Target, the C-terminal domain of a bacterial protein of the transcriptional coactivator p15 (PC4) type: MSYIKPKMVTSPKSSLSKIVKVHRDEGAGEWSLAELEWDNYIRLGVRWNGDSNNPIGNPQSRGISTWFILPDEIAEAVKEKLKL

Starting design, a 67-residue minibinder: DYDDFFRQLERLAEELSPELREPWRALVRAARRFPADALARGDDFSLPAFLRIMRALLRILREPRSD

Predicted complex (target, then binder):
């Protein structure tokens, strides 16, 4: 099984200073949800983990794995539904 | 059809609570612009990967049925 573990998705350094907690890692071909220190705020990020065919996953920036940052209202609702 | 895909995602806002509908639509519109911005920056965007993410979010956020 080949995919990038969410805790290894540490780019870009200009925005992402810390992965605070990985809330979900659904495995290869699935998605991940993590709490990140992003642009000096705690934000919720999501990504597709990747698989054998595309192990870097999505999103990417210049071929390097990164996160899709959720708008605050969506992030708060996700936290409520998942009791985080 | 790219445009139709994003229109269908926007319509799924109707399955969310009223206060989340416009935030969801804004998210879909922002993501719709992502491929053009991504191409300009050399980023990679995958429609199937994005769909997985959005379906996962919808599953979490959807109003419970009357149960």
């Amino acid at each position: 099984m080949s995919y990038i573990k969410p805790k290894m998705v540490t780019s870009p350094k200009s925005s992402l200073s810390k992965i605070v907690k990985v809330h979900r890692d659904e495995g290869a071909g699935e998605w991940s949800l993590a709490e990140l220190e992003w642009d000096n705020y705690i934000r919720l990020g999501v990504r597709w983990n990747g698989d054998s065919n595309n192990p870097i996953g999505n999103p990417q920036s210049r071929g390097i794995s990164t996160w899709f940052i959720l708008p605050d209202e969506i992030a708060e609702a996700v936290k409520e539904k998942l009791k985080l | 059809d790219y445009d139709d895909f994003f229109r269908q995602l926007e319509r799924l806002a109707e399955e969310l609570s009223p206060e989340l509908r416009e935030p969801w639509r804004a998210l879909v519109r922002a993501a719709r612009r992502f491929p053009a911005d991504a191409l300009a920056r050399g980023d990679d965007f995958s429609l199937p990967a994005f769909l997985r993410i959005m379906r996962a979010l919808l599953r979490i956020l959807r109003e419970p049925r009357s149960d």

The site combined the target's strand residues Trp31, Val46 and Trp48, its loop residues Asn58, Phe68 and Leu70, and a helix carrying Ile74, Ala77, Val78 and Lys81. The binder met this largely hydrophobic surface with its second and third helices and the loop between them.

All structures and outcomes here were computed rather than measured. Each variant was compared with its parent, the best design up to that point, and its substitutions were carried forward only where stated.

## Variant 1: position 20

After substitution of leucine 20 to phenylalanine, the binder showed a predicted loss of affinity. Leu20, in the second helix, had rested against the target's Ala77. The variant could not be placed reliably, so poor accommodation of the ring was only an inference.

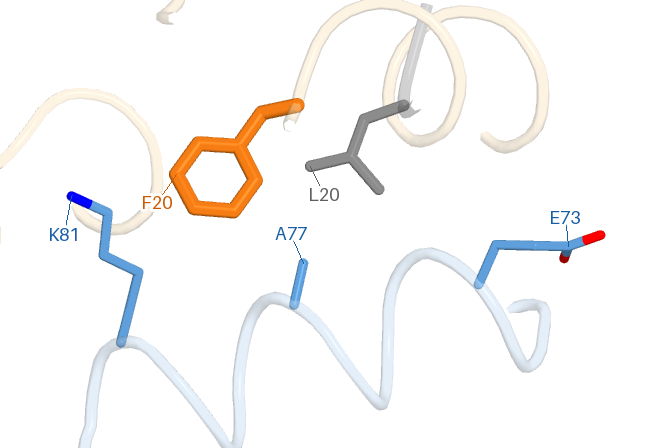
Leucine 20 to phenylalanine near the target's Glu73, Ala77 and Lys81, with the old side chain gray, the new one orange and target residues blue. The close-ups each come from a single predicted structure, whose polar contacts are dashed; the text counts only contacts that most of the models share.

## Variant 2: position 23

According to the model, proline 23 to phenylalanine likely weakened binding. Pro23, also in the second helix, had lain against the target's Glu73 and Ile74. No dependable pose emerged, but the spot may have suited compact proline better than a projecting aromatic ring.

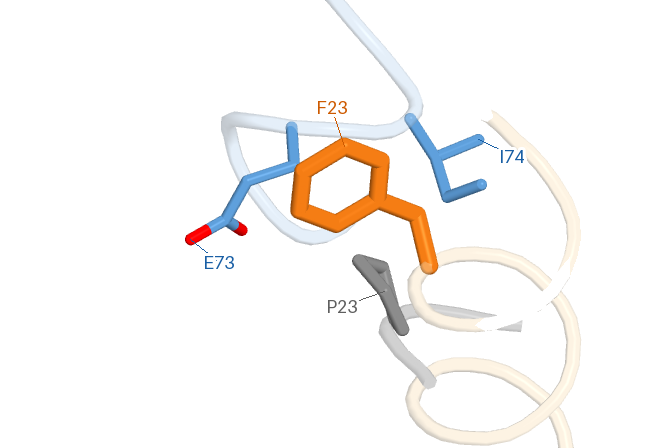
Proline 23 to phenylalanine beside the target's Glu73 and Ile74.

## Variant 3: positions 23, 45 and 52

The variant combining proline 23 to isoleucine, phenylalanine 45 to methionine and arginine 52 to asparagine was predicted to bind far less tightly. Its pose was uncertain. In the parent, Phe45 had only grazed the target's Asn58, whereas third-helix Arg52 had formed a salt bridge with the target's Glu30, hydrogen-bonded to its Gly29 backbone and leaned on its Trp48. Short, neutral asparagine could not supply that salt bridge, though losing Pro23 may also have mattered.

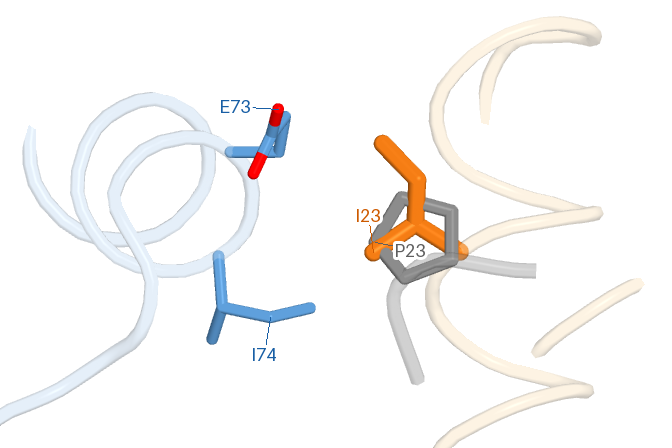
Proline 23 to isoleucine beside the target's Glu73 and Ile74.

## Variant 4: positions 34, 54 and 63

Relative to the parent, phenylalanine 34 to histidine, methionine 54 to phenylalanine and glutamate 63 to leucine together seemed to favor the modelled complex. This variant became the parent.

Neither Met54 nor Glu63 had held a steady contact. Now Phe54, in the third helix, met the target's Phe68, while Leu63, in the tail, lay against the target's Lys81 and hydrogen-bonded to it through the backbone. Lysine's long hydrocarbon stem can be a good partner for leucine. Second-helix position 34 lost its faint touch on the target's Pro59. Elsewhere, binder Phe50 reached the target's Asn58, and binder Arg65 paired with its Glu80. No single substitution could be credited.

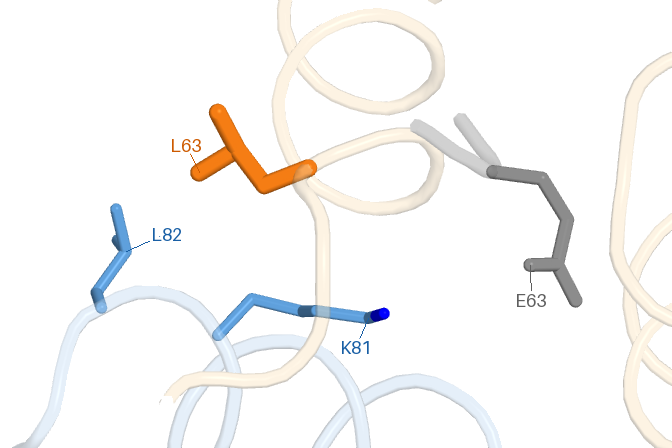
Glutamate 63 to leucine near the target's Lys81 and Leu82, with the old binder superimposed on the new pose.

## Variant 5: positions 54 and 65

With phenylalanine 54 to tryptophan and arginine 65 to tyrosine, predicted binding fell sharply. Phe54's contact with the target's Phe68 and Arg65's salt bridge to its Glu80 both disappeared, and neither replacement found a steady partner. Tyrosine lacked the charge for that pairing, and tryptophan may have fitted poorly.

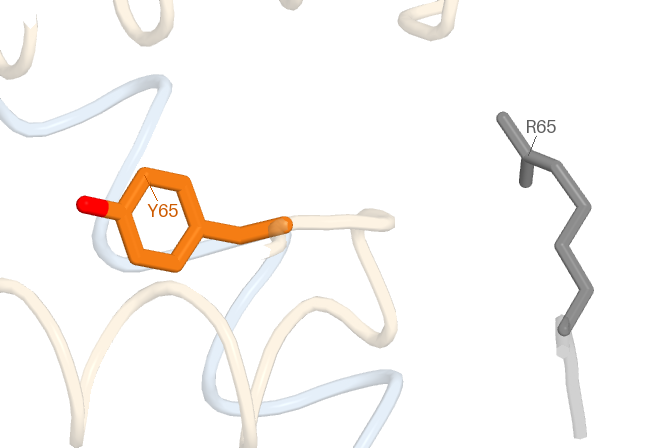
Arginine 65 to tyrosine, with the old binder superimposed on the new pose and no target residue close enough to draw.

## Variant 6: positions 53, 61 and 63

After isoleucine 53 to leucine, leucine 61 to glutamate and leucine 63 to alanine, the binder showed a large predicted loss of affinity and had no reliable pose. In the third helix, Ile53 had sat on the target's Val46, Arg47 and Trp48, and Leu61 on its Ile74, Ala77 and Val78. Placing a charge on that nonpolar patch was plausibly costly, as was shortening the side chain beside the target's Lys81.

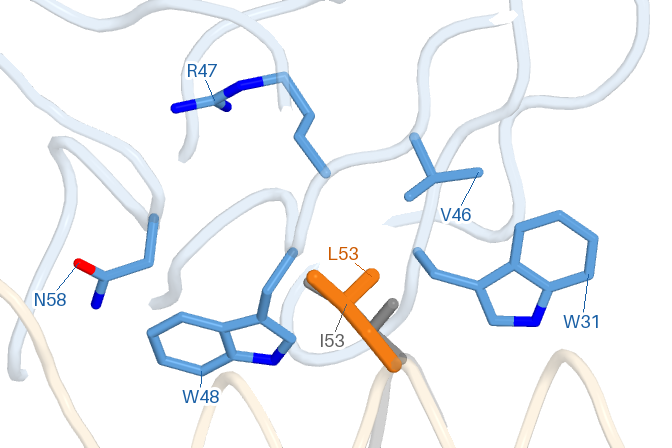
Isoleucine 53 to leucine among the target's Trp31, Val46, Arg47, Trp48 and Asn58.

## Variant 7: position 50

The model suggested that phenylalanine 50 to tryptophan enhanced binding, and the substitution was carried forward. Phe50, in the third helix, had simply rested on the target's Asn58. Trp50 hydrogen-bonded to that residue and also covered the target's Pro59 and Phe68. Indole offers a broader face and an NH donor, which probably suited this partly polar loop surface. Binder Asp44 also gained hydrogen bonds to the target's Asn54 and Asn58, and the target's Phe68 exchanged contact with binder Phe54 for contact with binder Ala30.

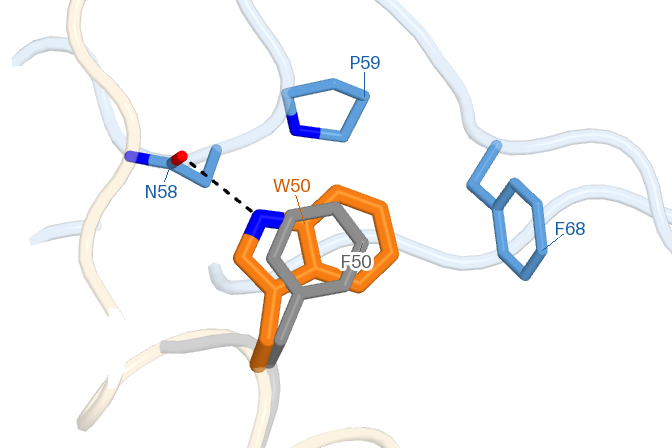
Phenylalanine 50 to tryptophan beside the target's Asn58, Pro59 and Phe68.

## Variant 8: position 58

The leucine 58 to phenylalanine variant was predicted to bind about as tightly as its parent. Neither side chain at this third-helix position steadily touched the target, so the ring apparently had nothing to add.

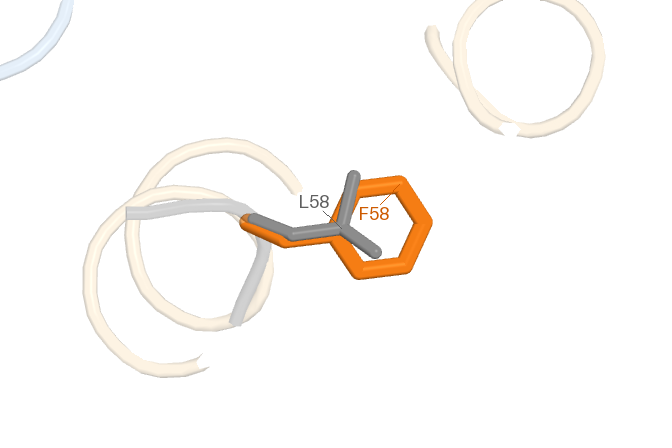
Leucine 58 to phenylalanine, with no target residue close enough to draw.

## Variant 9: positions 49, 63 and 64

Relative to the parent, alanine 49 to glutamate, leucine 63 to isoleucine and proline 64 to glutamine seemed to disfavor the modelled complex strongly. Third-helix Ala49 had touched the target's Trp48 and Asn58, but glutamate kept only Trp48. Ile63 lost both the packing and the backbone hydrogen bond with the target's Lys81, which Pro64 had brushed and Gln64 did not hold. The tail may have depended on leucine's shape, proline's rigidity or both.

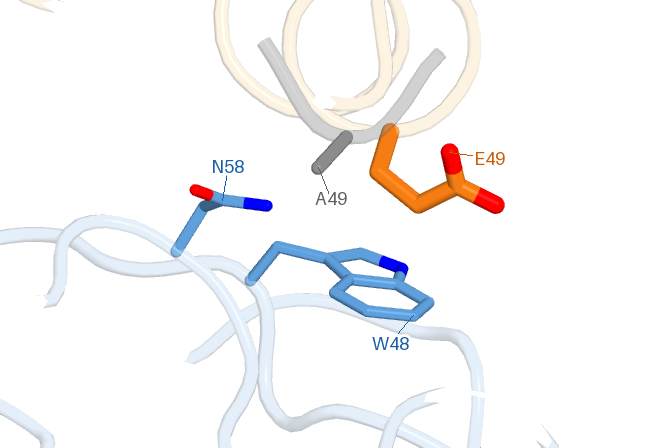
Alanine 49 to glutamate beside the target's Trp48 and Asn58.

## Variant 10: positions 56 and 61

With alanine 56 to tyrosine and leucine 61 to valine, predicted binding was greatly diminished, and the pose shifted. Third-helix Ala56 had touched the target's Trp31, and tyrosine reached its Val46 too. Val61, however, gave up the target's Ile74, Ala77 and Val78 and merely skimmed its Lys81. The ring may have displaced the helix, or valine may have been too short.

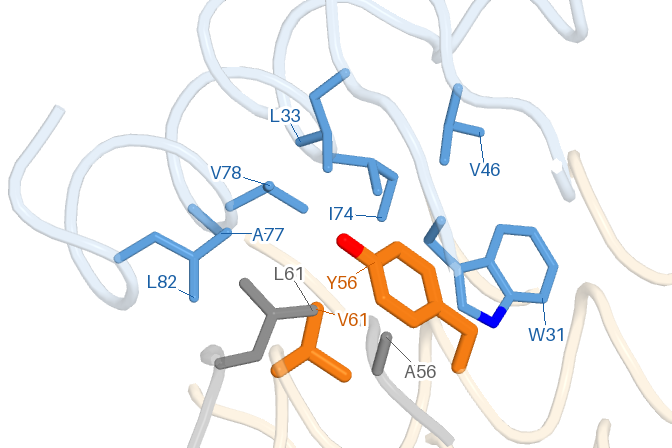
Leucine 61 to valine and alanine 56 to tyrosine near the target's Trp31, Val46, Ile74, Ala77 and Val78.

## Variant 11: positions 27, 30 and 52

After leucine 27 to isoleucine, alanine 30 to tryptophan and arginine 52 to tyrosine, predicted affinity dropped steeply, with no trustworthy pose. In the second helix, Leu27 had contacted the target's Phe68, Pro71 and Ile74, and Ala30 its Phe68. Tryptophan may have crowded that close approach, while tyrosine could not replace Arg52's salt bridge to the target's Glu30.

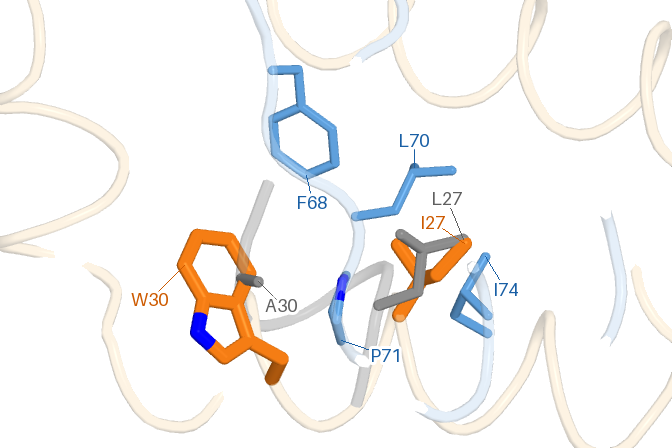
Leucine 27 to isoleucine and alanine 30 to tryptophan near the target's Phe68, Leu70, Pro71 and Ile74.

## Variant 12: positions 35 and 56

According to the model, proline 35 to glutamine with alanine 56 to glycine likely strengthened binding, and this variant became the parent. Second-helix position 35 had no steady target contact before or after. Gly56 retained little of alanine's contact with the target's Trp31, but binder Leu57 now reached that ring. Removing the methyl group may have let the helix settle, or removing proline may have helped the fold; the two effects were not separated.

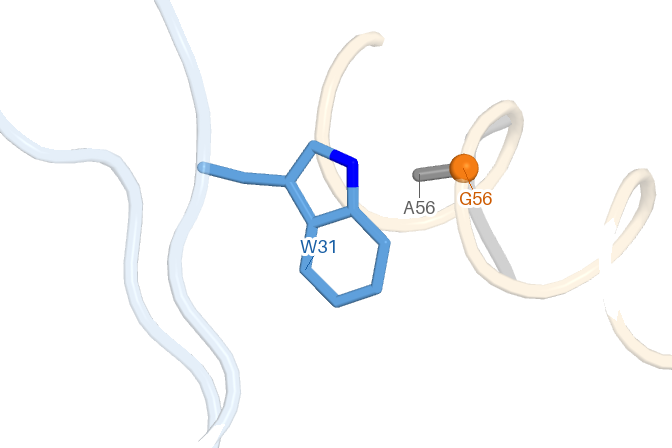
Alanine 56 to glycine beside the target's Trp31.

## Variant 13: positions 23, 24 and 49

The variant with proline 23 to histidine, tryptophan 24 to valine and alanine 49 to phenylalanine was predicted to bind much less tightly. His23 traded the target's Glu73 for Ala77, and Val24 lost tryptophan's light touch on the target's Ile74. Phe49 spread beyond the target's Trp48 to Arg47, Asn58 and Pro59, yet binder Leu27 lost the target's Phe68 and Pro71. Local gains may have come at the expense of the second helix's fit.

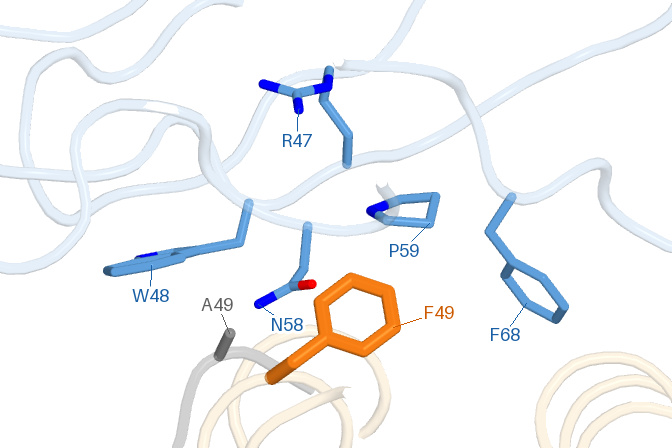
Alanine 49 to phenylalanine near the target's Arg47, Trp48, Asn58, Pro59 and Phe68.

## Variant 14: positions 45, 60 and 61

Relative to the parent, phenylalanine 45 to tyrosine, isoleucine 60 to proline and leucine 61 to methionine seemed to weaken the modelled complex greatly. Loop residue Tyr45 settled against the target's Asn58 and Pro59. However, Ile60 had spanned the target's Trp31, Val78 and Leu82, and proline kept only Leu82. Met61 swapped the target's Ala77 and Val78 for Ile74, and binder Leu63 let go of the target's Lys81. Proline, lacking a backbone NH, may have distorted the end of the third helix.

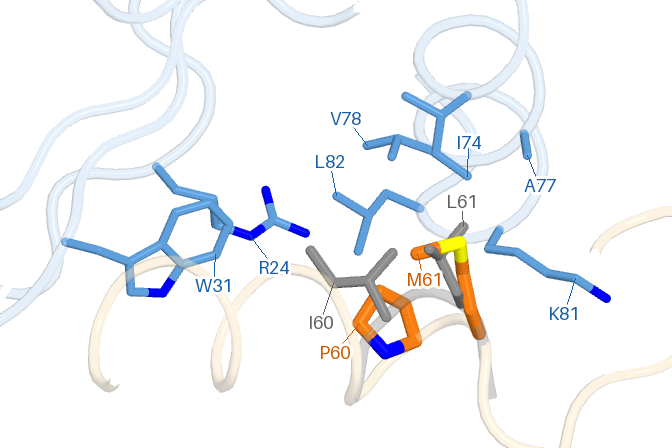
Isoleucine 60 to proline and leucine 61 to methionine near the target's Trp31, Ile74, Ala77, Val78 and Leu82.

## Variant 15: positions 20 and 57

With leucine 20 to tyrosine and leucine 57 to arginine, predicted binding was much reduced, and the pose was unresolved. Leu20 had only brushed the target's Ala77 and Lys81, while third-helix Leu57 had nestled against its Trp31 and Leu70. Burying a charge there was probably unfavorable, although a ring at position 20 had already fared poorly alone.

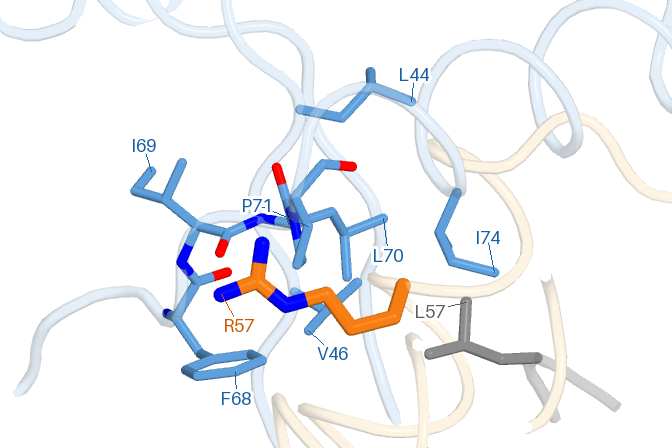
Leucine 57 to arginine near the target's Val46, Phe68, Leu70 and Ile74, with the variant superimposed on the earlier design's pose.

## Variant 16: positions 60 and 65

After isoleucine 60 to leucine and arginine 65 to leucine, the binder showed a predicted loss of affinity. Leu60 kept the target's Trp31 and Leu82 but missed its Val78, suggesting that branching mattered. Leu65 lay against the target's Glu80 and Lys81, which arginine had only grazed in this parent. Meanwhile, binder Leu63 lost its packing on that lysine, and binder Ser66 its hydrogen bond to the target's Glu80 backbone.

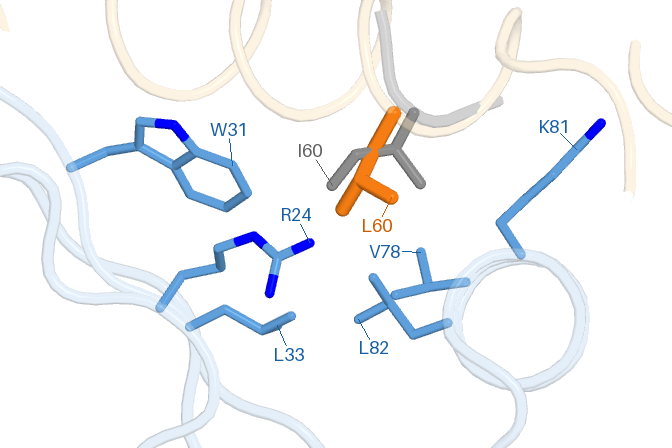
Isoleucine 60 to leucine near the target's Trp31, Val78, Lys81 and Leu82.

## Variant 17: position 3

The model indicated that aspartate 3 to glutamate likely left binding unchanged. This first-helix substitution preserved the charge, and neither residue made steady contact with the target.

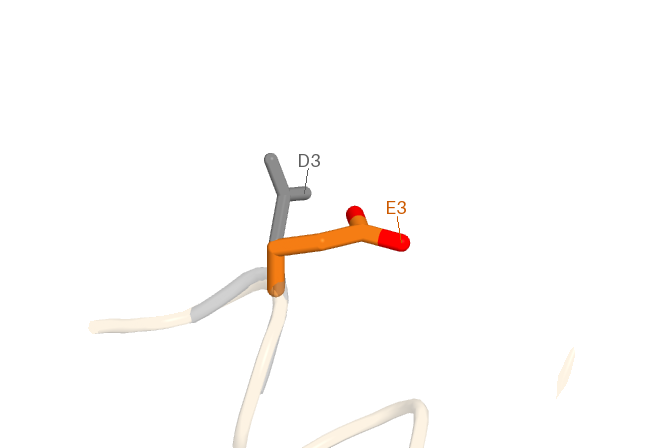
Aspartate 3 to glutamate, with no target residue close enough to draw.

## Variant 18: position 66

The serine 66 to asparagine variant was predicted to bind about as tightly as its parent. Ser66 had hydrogen-bonded to the target's Glu80 backbone and touched its Lys83, whereas asparagine held neither contact. These interactions near the tail's tip apparently contributed little.

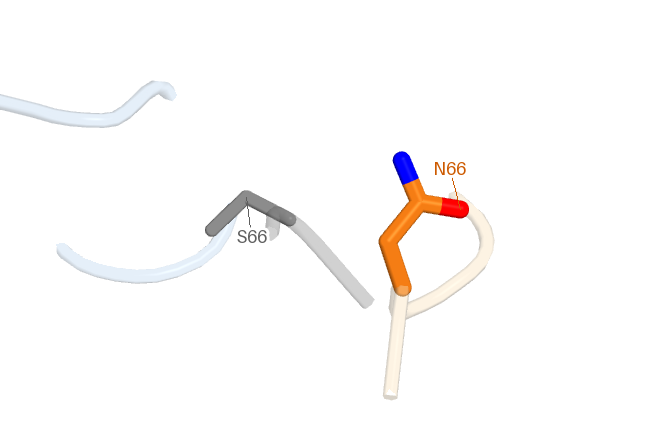
Serine 66 to asparagine, with the old binder superimposed on the new pose and no target residue close enough to draw.

## The resulting design

The best design overall was variant 12: DYDDFFRQLERLAEELSPELREPWRALVRAARRHQADALARGDDFSLPAWLRIFRGLLRILRLPRSD

It carried His34, Gln35, Trp50, Phe54, Gly56 and Leu63. Its interface was confidently modelled, with predicted binding far better than that of the starting design.

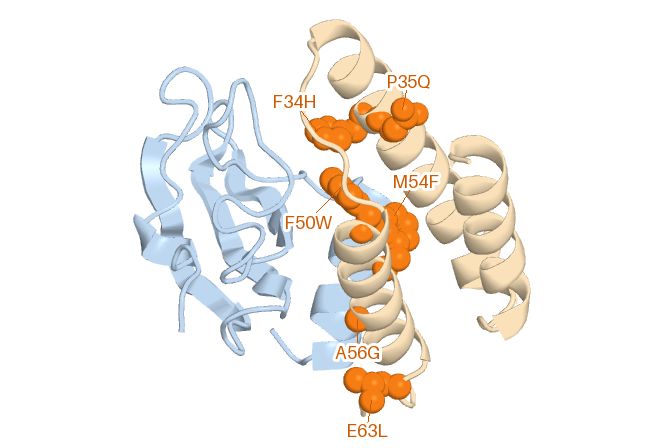
The whole final complex, with the target pale blue, the binder pale orange and the side chains that differ from the start as orange spheres.

## What the target wanted

The predictions favored an aliphatic core on the binder's third helix: Ile53 on the target's Val46 and Trp48, Leu57 on its Trp31 and Leu70, Ile60 on its Trp31, Val78 and Leu82, and Leu61 on its Ala77 and Val78. The second helix added compact Pro23 and Leu27 against the target's Ile74, and small Ala30 against its Phe68.

At the edges, they favored Arg52 opposite the target's Glu30 and Leu63 along its Lys81. The clearest single gain came from tryptophan at binder position 50, which combined a broad ring with a hydrogen bond to the target's Asn58.

Variants fared worse with charges at binder positions 49, 57 or 61, proline at 60, or large rings at 20, 23, 30, 49 or 56. Even swaps between leucine and isoleucine at the interface appeared only in poorer variants. Most of these substitutions came in combinations, so their individual costs remained uncertain, but the pattern favored preserving the close-fitting core and extending contacts at its rim.